Q: What surface of the target does this binder cover?

A: The target is a DUF3467 domain-containing protein from the Bacteroidota/Chlorobiota group. The 81-residue minibinder covers a largely hydrophobic face of its strands and an adjoining loop. The binder's first helix lies across that face, while its strand pairs with an exposed target strand. All structures and binding effects here are computed predictions, not laboratory measurements.

Q: The target sequence is: MEDFGAQQDPQEMNIEIDEDTAEGTYANLVMVSHTPEEFVIDFIRMVPGVPKAKVKHRVLVTPSHAKRILAALEENVERYENAHGEIDPPDHPDRPMNFGGGVGEA

The starting binder sequence is: SSKFTEKDMKEFLISLIELHIEAMERFGPNIDVEFAVDHPPGASDEAWERFYKMLKEIFKEVNKLKDPEKVKEYKKELFGV

Computed backbone of the complex, before any changes:
Amino acid sequence: MEDFGAQQDPQEMNIEIDEDTAEGTYANLVMVSHTPEEFVIDFIRMVPGVPKAKVKHRVLVTPSHAKRILAALEENVERYENAHGEIDPPDHPDRPMNFGGGVGEA
Amino acid sequence: SSKFTEKDMKEFLISLIELHIEAMERFGPNIDVEFAVDHPPGASDEAWERFYKMLKEIFKEVNKLKDPEKVKEYKKELFGV
Repeated sequence: MEDFGAQQDPQEMNIEIDEDTAEGTYANLVMVSHTPEEFVIDFIRMVPGVPKAKVKHRVLVTPSHAKRILAALEENVERYENAHGEIDPPDHPDRPMNFGGGVGEA
Repeated sequence: SSKFTEKDMKEFLISLIELHIEAMERFGPNIDVEFAVDHPPGASDEAWERFYKMLKEIFKEVNKLKDPEKVKEYKKELFGV
């Protein structure tokens, strides 16, 4: 029997959230790296005038779960863009539609 | 309002290199890092673009080094620290 925690009433779940976590943390930089066994995702807040970057959260996930997170984020971003218009990320790495789902479209 | 100065950019880049060194020491030196970076509050588009270009150029080289001691040497070469 598996629970899909994100889809259930929080009061009936084994999932608990404390107040600091429930407030969330603003992050404006994410470092993503991996070893063969895991992905490491560091959520960081860059504050002008503060000389050191502070890691707010470090999340470790398996490579398979990282791939599932990527797919979920992509889908949610698509829903956002359908409702609010296209997002223009900085750096302008082009996100041509030809590369959206796969590599090798030349 | 805060400004994103050359000193801020330098100090933040140093901090990110140091964080990567910590990751190499903790998880093993054979890691690559990529970034998703938002436009910082109070920075002009010009300052932001310079920072992001420097970040990409630096970590293109850092990702080749696969040795935290070599990354420390590269940091010292770039920033004197």

What does the binder mutation F27M do?

A: F27M is predicted to be tolerated, with about the same affinity. On the first helix, F27 rests against target V40, R58 and L60. Methionine keeps V40 and trades the others for target T35, so a flexible hydrophobic chain appears adequate here. The starting design remains the current lead.

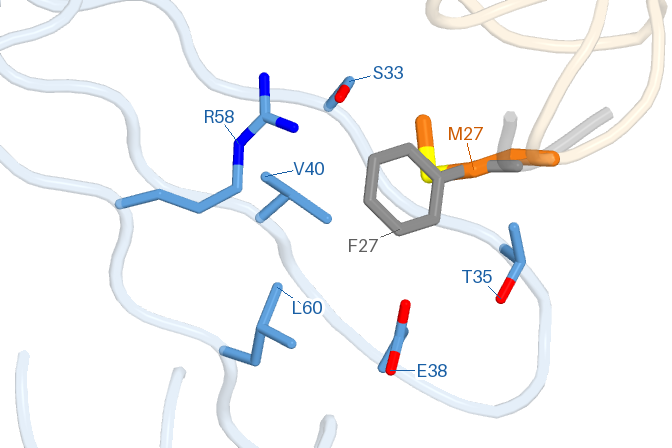
F27M near target T35, V40, R58 and L60, with the old side chain gray, the new one orange and target residues blue. Each close-up shows one of several predicted models, with close polar atoms joined by dashes; only those that persist from model to model count as bonds in the text.

Q: What about F4K+F51M?

A: Predicted affinity falls, and the mutant is dropped. Binder F4, in the opening loop, and F51, on the second helix, both meet target M46, and F4 also meets P48. Losing aromatic cover over this patch may be costly, but the mutant cannot be placed reliably, so its contacts are unknown.

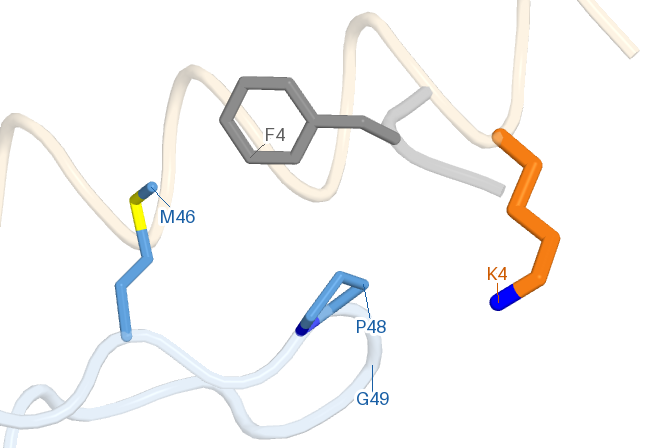
F4K near target M46, P48 and G49, with the mutant overlaid on the earlier design's pose.

Q: How does S2P+P40V fare?

A: It is predicted to boost binding and becomes the current lead. Binder loop position 40 shifts from target M46 to P48, while position 2 makes no consistent contact either way. Binder W48 and Y52 lose their contacts with target P90 and D91. These changes do not readily explain the gain.

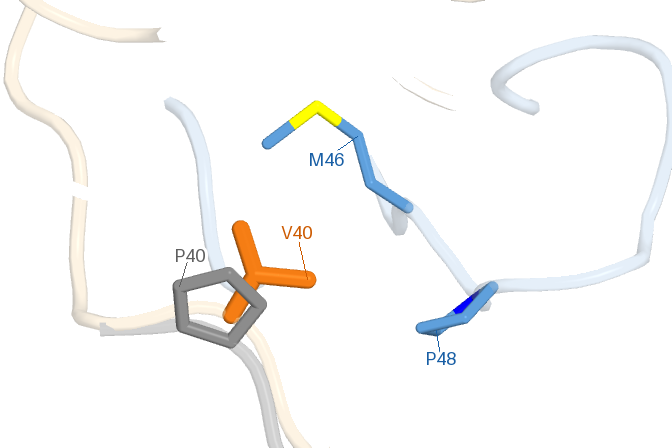
P40V beside target M46 and P48.

Q: And E11Q+V33Y?

A: This mutant is expected to be a weaker binder and is not kept. Binder position 11, on the first helix, still lies against target P51. In the loop before the binder's strand, Y33 keeps valine's contacts with target M31 and S33 and adds a hydrogen bond to D42. The ring's bulk or the lost charge at position 11 may outweigh that bond.

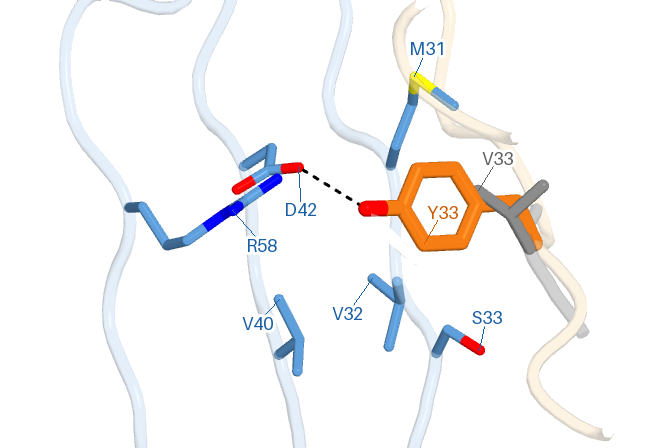
V33Y among target M31, S33 and D42.

Q: What happens with F12I?

A: It is predicted to diminish binding, so F12 stays. From the first helix, the ring reaches target M46, V47, K52 and A53, whereas isoleucine holds only M46. The shorter, branched side chain probably cannot fill the space along this target loop.

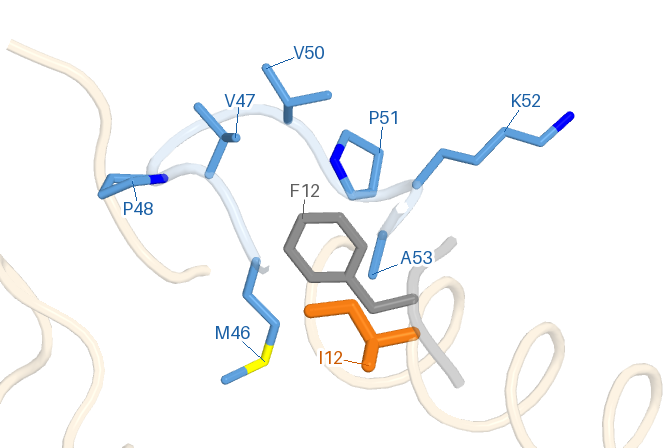
F12I against target M46, V47, K52 and A53.

Q: What does L55M do?

A: Predicted binding is weaker, and leucine is retained. At this position on the binder's second helix, either side chain only grazes target L29. Binder H20 gains a contact with target M31, so the interface offers no clear cause.

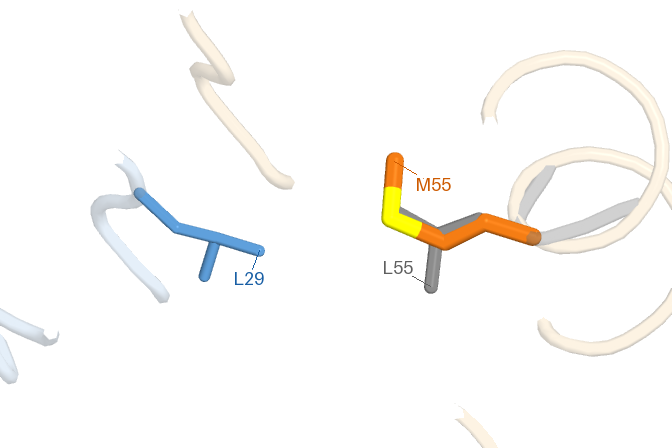
L55M near target L29, with the earlier binder overlaid on the new pose.

Q: How about A23K?

A: Predicted affinity rises, making this the current lead. Alanine, on the first helix, hardly reaches target R58. Lysine lies along it, hydrogen bonds to target S33 and forms a salt bridge with D42. Its length and positive tip seem to suit this polar patch. Binder S15 also gains a hydrogen bond to the backbone of target A53.

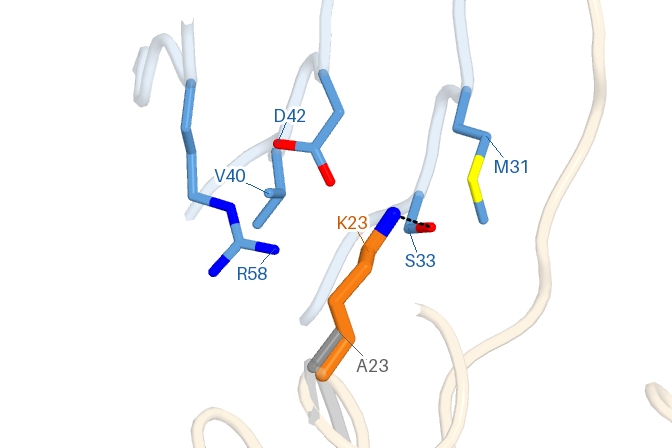
A23K among target S33, D42 and R58.

Q: What is the effect of E11N?

A: Predicted affinity is essentially unchanged, and E11 stays. Both side chains rest on target P51, which suggests that this contact does not need a negative charge.

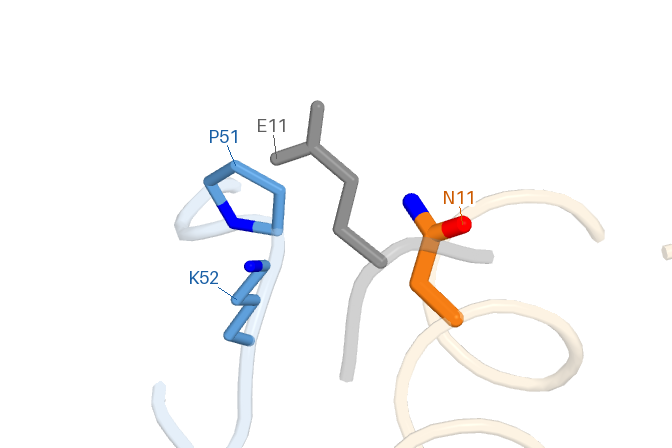
E11N beside target P51 and K52.

Q: And L19N+A36M?

A: The pair is predicted to be damaging and is set aside. On the first helix, L19 sits among target M31, I44 and V55. Asparagine keeps only M31 of these and hydrogen bonds to target D42 and R58, perhaps a poor exchange for hydrophobic packing. Binder strand position 36 keeps its backbone bond to target V30, though the methionine could still contribute to the loss.

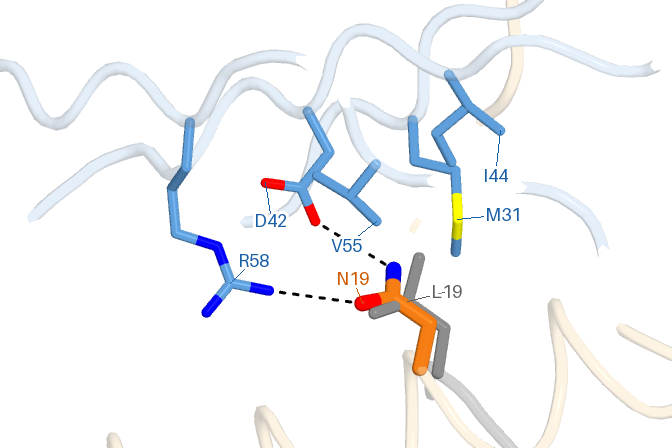
L19N among target M31, D42, I44, V55 and R58.

Q: What comes of K3F+E34M?

A: Predicted affinity falls sharply, so the current lead stands. Binder position 3 only skims the target loop around P48, before and after, and strand position 34 keeps its backbone pairing with target V32. Binder S15 loses its bond to target A53, but that hardly accounts for so large a drop.

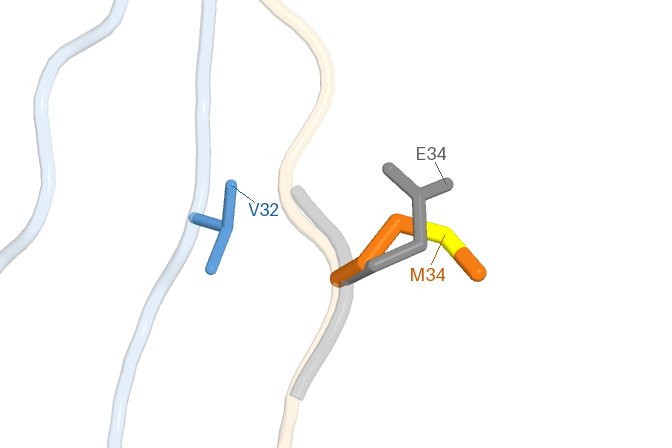
E34M beside target V32.

Q: How does D32L do?

A: It is expected to give a weaker binder and is not adopted. This binder loop residue exchanges a backbone hydrogen bond to target S33 for backbone pairing and packing with H34. Meanwhile, binder S15 and L19 lose target A53 and I44, respectively. The local gain may come at the expense of the first helix's fit.

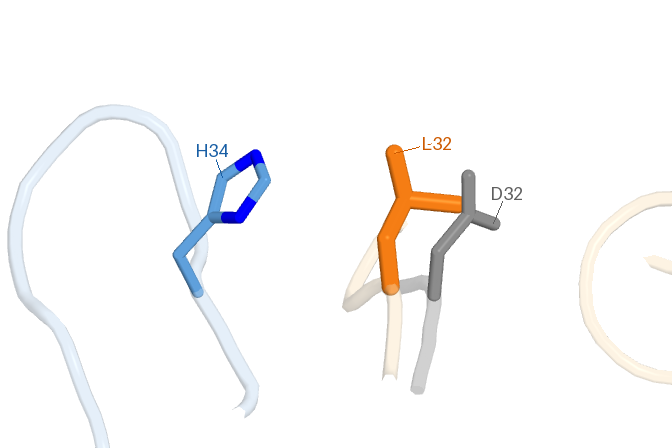
D32L beside target H34.

Q: What about F27L+H39M?

A: Predicted binding is weaker, and neither mutation is kept. Binder F27 spans target E38, V40, R58 and L60, while leucine meets only T35. Binder loop position 39 goes from no consistent contact to brushing target Y26. Unlike the tolerated methionine at position 27, leucine loses target V40, a plausible cause that this double mutant cannot isolate.

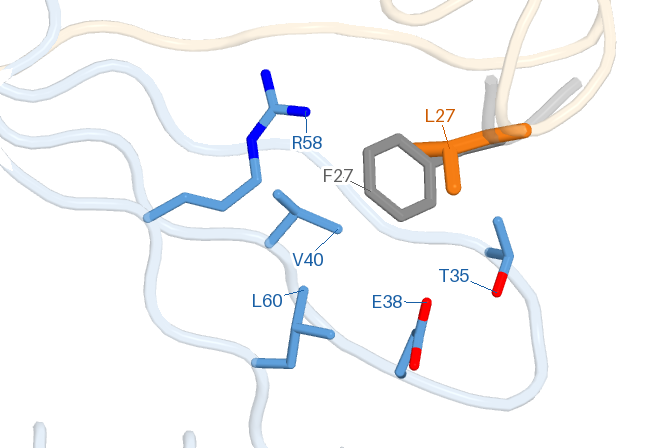
F27L near target T35, E38, V40, R58 and L60.

Q: And F35Y+H39R?

A: This pair is predicted to be advantageous and becomes the current lead. On the binder's strand, tyrosine covers target L29 and M31 just as phenylalanine does. Binder R39 lightly touches target D91, possibly adding some charge attraction. Packing also shifts, with binder L16 gaining target M31 and A53 as binder L19 loses M31. Neither mutation can be credited alone.

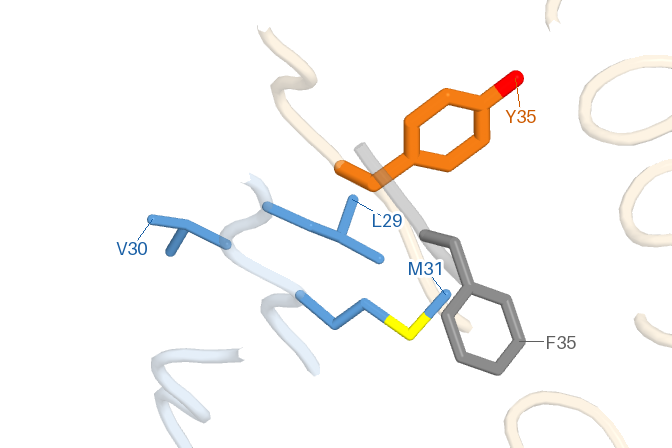
F35Y over target L29, V30 and M31.

Q: What does D8E+E11D do?

A: It is predicted to diminish binding and is discarded. Both first-helix positions keep their charge. Position 8 still meets target P48 and bonds to the G49 backbone, while position 11 stays marginal at P51 and slips away from K52. Binder F4 loses target P48, hinting that side-chain length here affects the fit nearby.

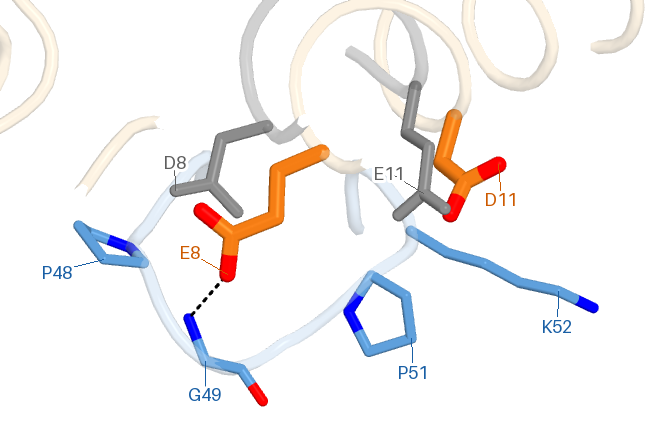
D8E+E11D along target P48, G49, P51 and K52.

Q: How does F12L+D32G turn out?

A: Predicted affinity falls, leaving the current lead in place. Binder L12 keeps target M46, K52 and A53 and adds a backbone bond to P51, but loses V47. Binder F4 and D8 also stop packing against target P48. Binder G32 preserves the backbone bond to target S33, although glycine's flexibility could be a cost alongside the missing ring.

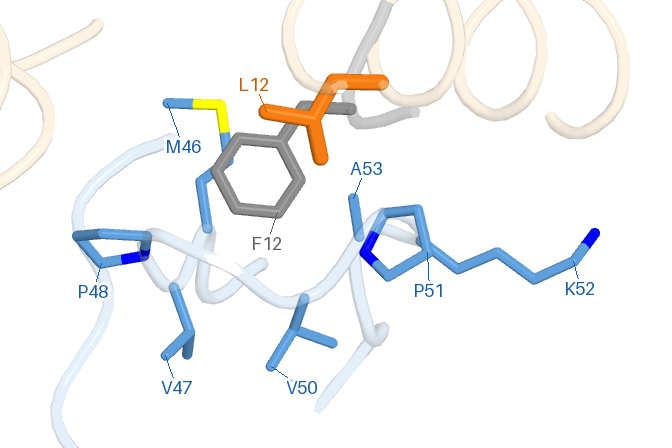
F12L against target M46, V47, P51, K52 and A53.

Q: What about R50A+F51Y?

A: This mutant is expected to be a far weaker binder and is dropped. On the second helix, position 50 has no consistent target contact in either form, and position 51 stays against target M46. Binder L16, F27 and Y35 lose target A53, T35 and L29, respectively. A poorly accommodated hydroxyl or the missing arginine might disturb the binder's own packing, but the contacts cannot settle that.

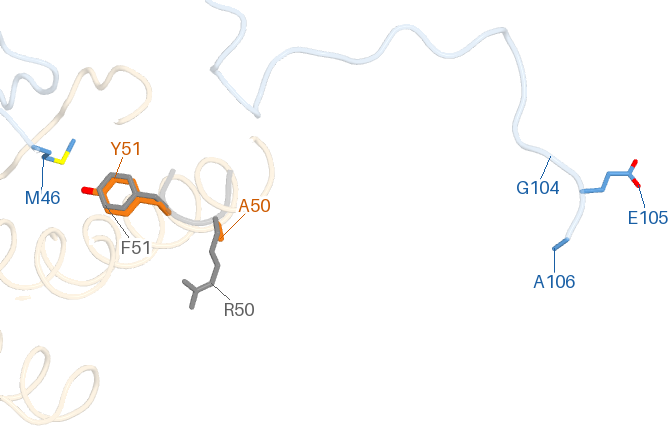
R50A+F51Y with target M46, G104, E105 and A106.

Q: What does F12I do in the current lead?

A: Predicted binding is again weaker, and F12 stays. Isoleucine keeps target M46 and K52 and gains packing and a backbone bond with P51, but gives up V47 and A53. Binder F4 and D8 lose target P48, and D8 loses its bond to G49. The ring seems to help seat this whole target loop.

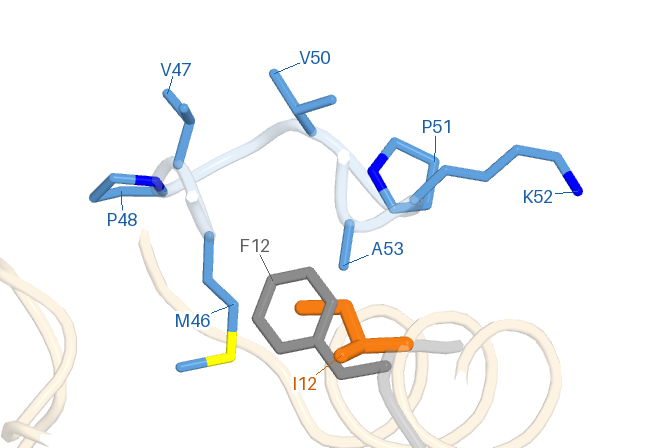
F12I near target M46, V47, P51, K52 and A53.

Q: Which design is best overall?

A: The one carrying S2P+A23K+F35Y+H39R+P40V. It is predicted to bind far more strongly than the starting design, with a confidently modelled interface. Its sequence is: SPKFTEKDMKEFLISLIELHIEKMERFGPNIDVEYAVDRVPGASDEAWERFYKMLKEIFKEVNKLKDPEKVKEYKKELFGV

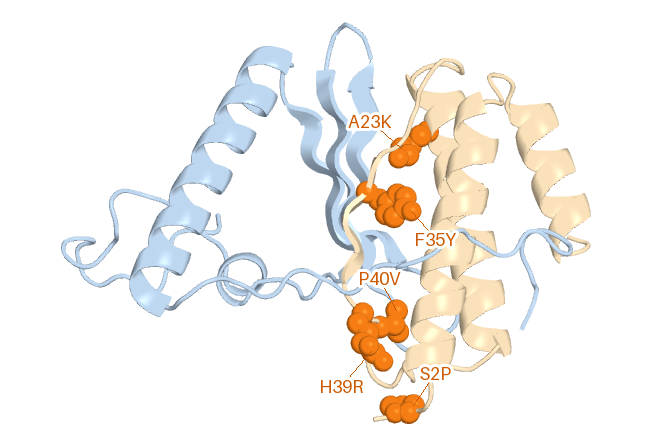
The final complex, with the target pale blue, the binder pale orange and side chains that differ from the start as orange spheres.

Q: What does this target want from a binder?

A: The predictions favor a paired strand surrounded by hydrophobic packing. The backbones of binder E34, A36 and D38 pair with target V32, V30 and N28. Binder L16, L19 and an aromatic residue at 35 cover target L29, M31, I44 and V55. Binder position 27 suits phenylalanine or methionine, both of which reach target V40. The target loop from M46 to A53 favors phenylalanine at binder position 12, supported by binder F4, D8, V40 and F51.

Lysine at binder position 23 is the only predicted gain traced to a single mutation. It reaches target S33 and R58, though its salt bridge to D42 is not seen in the final complex.

The predictions disfavor smaller aliphatic residues at binder position 12, leucine at 32 and methionine at 55. Paired mutations also cast doubt on a polar residue at 19 and leucine at 27, and the largest predicted losses come with K3F+E34M and R50A+F51Y. New hydrogen bonds appear most useful when the existing hydrophobic packing stays intact.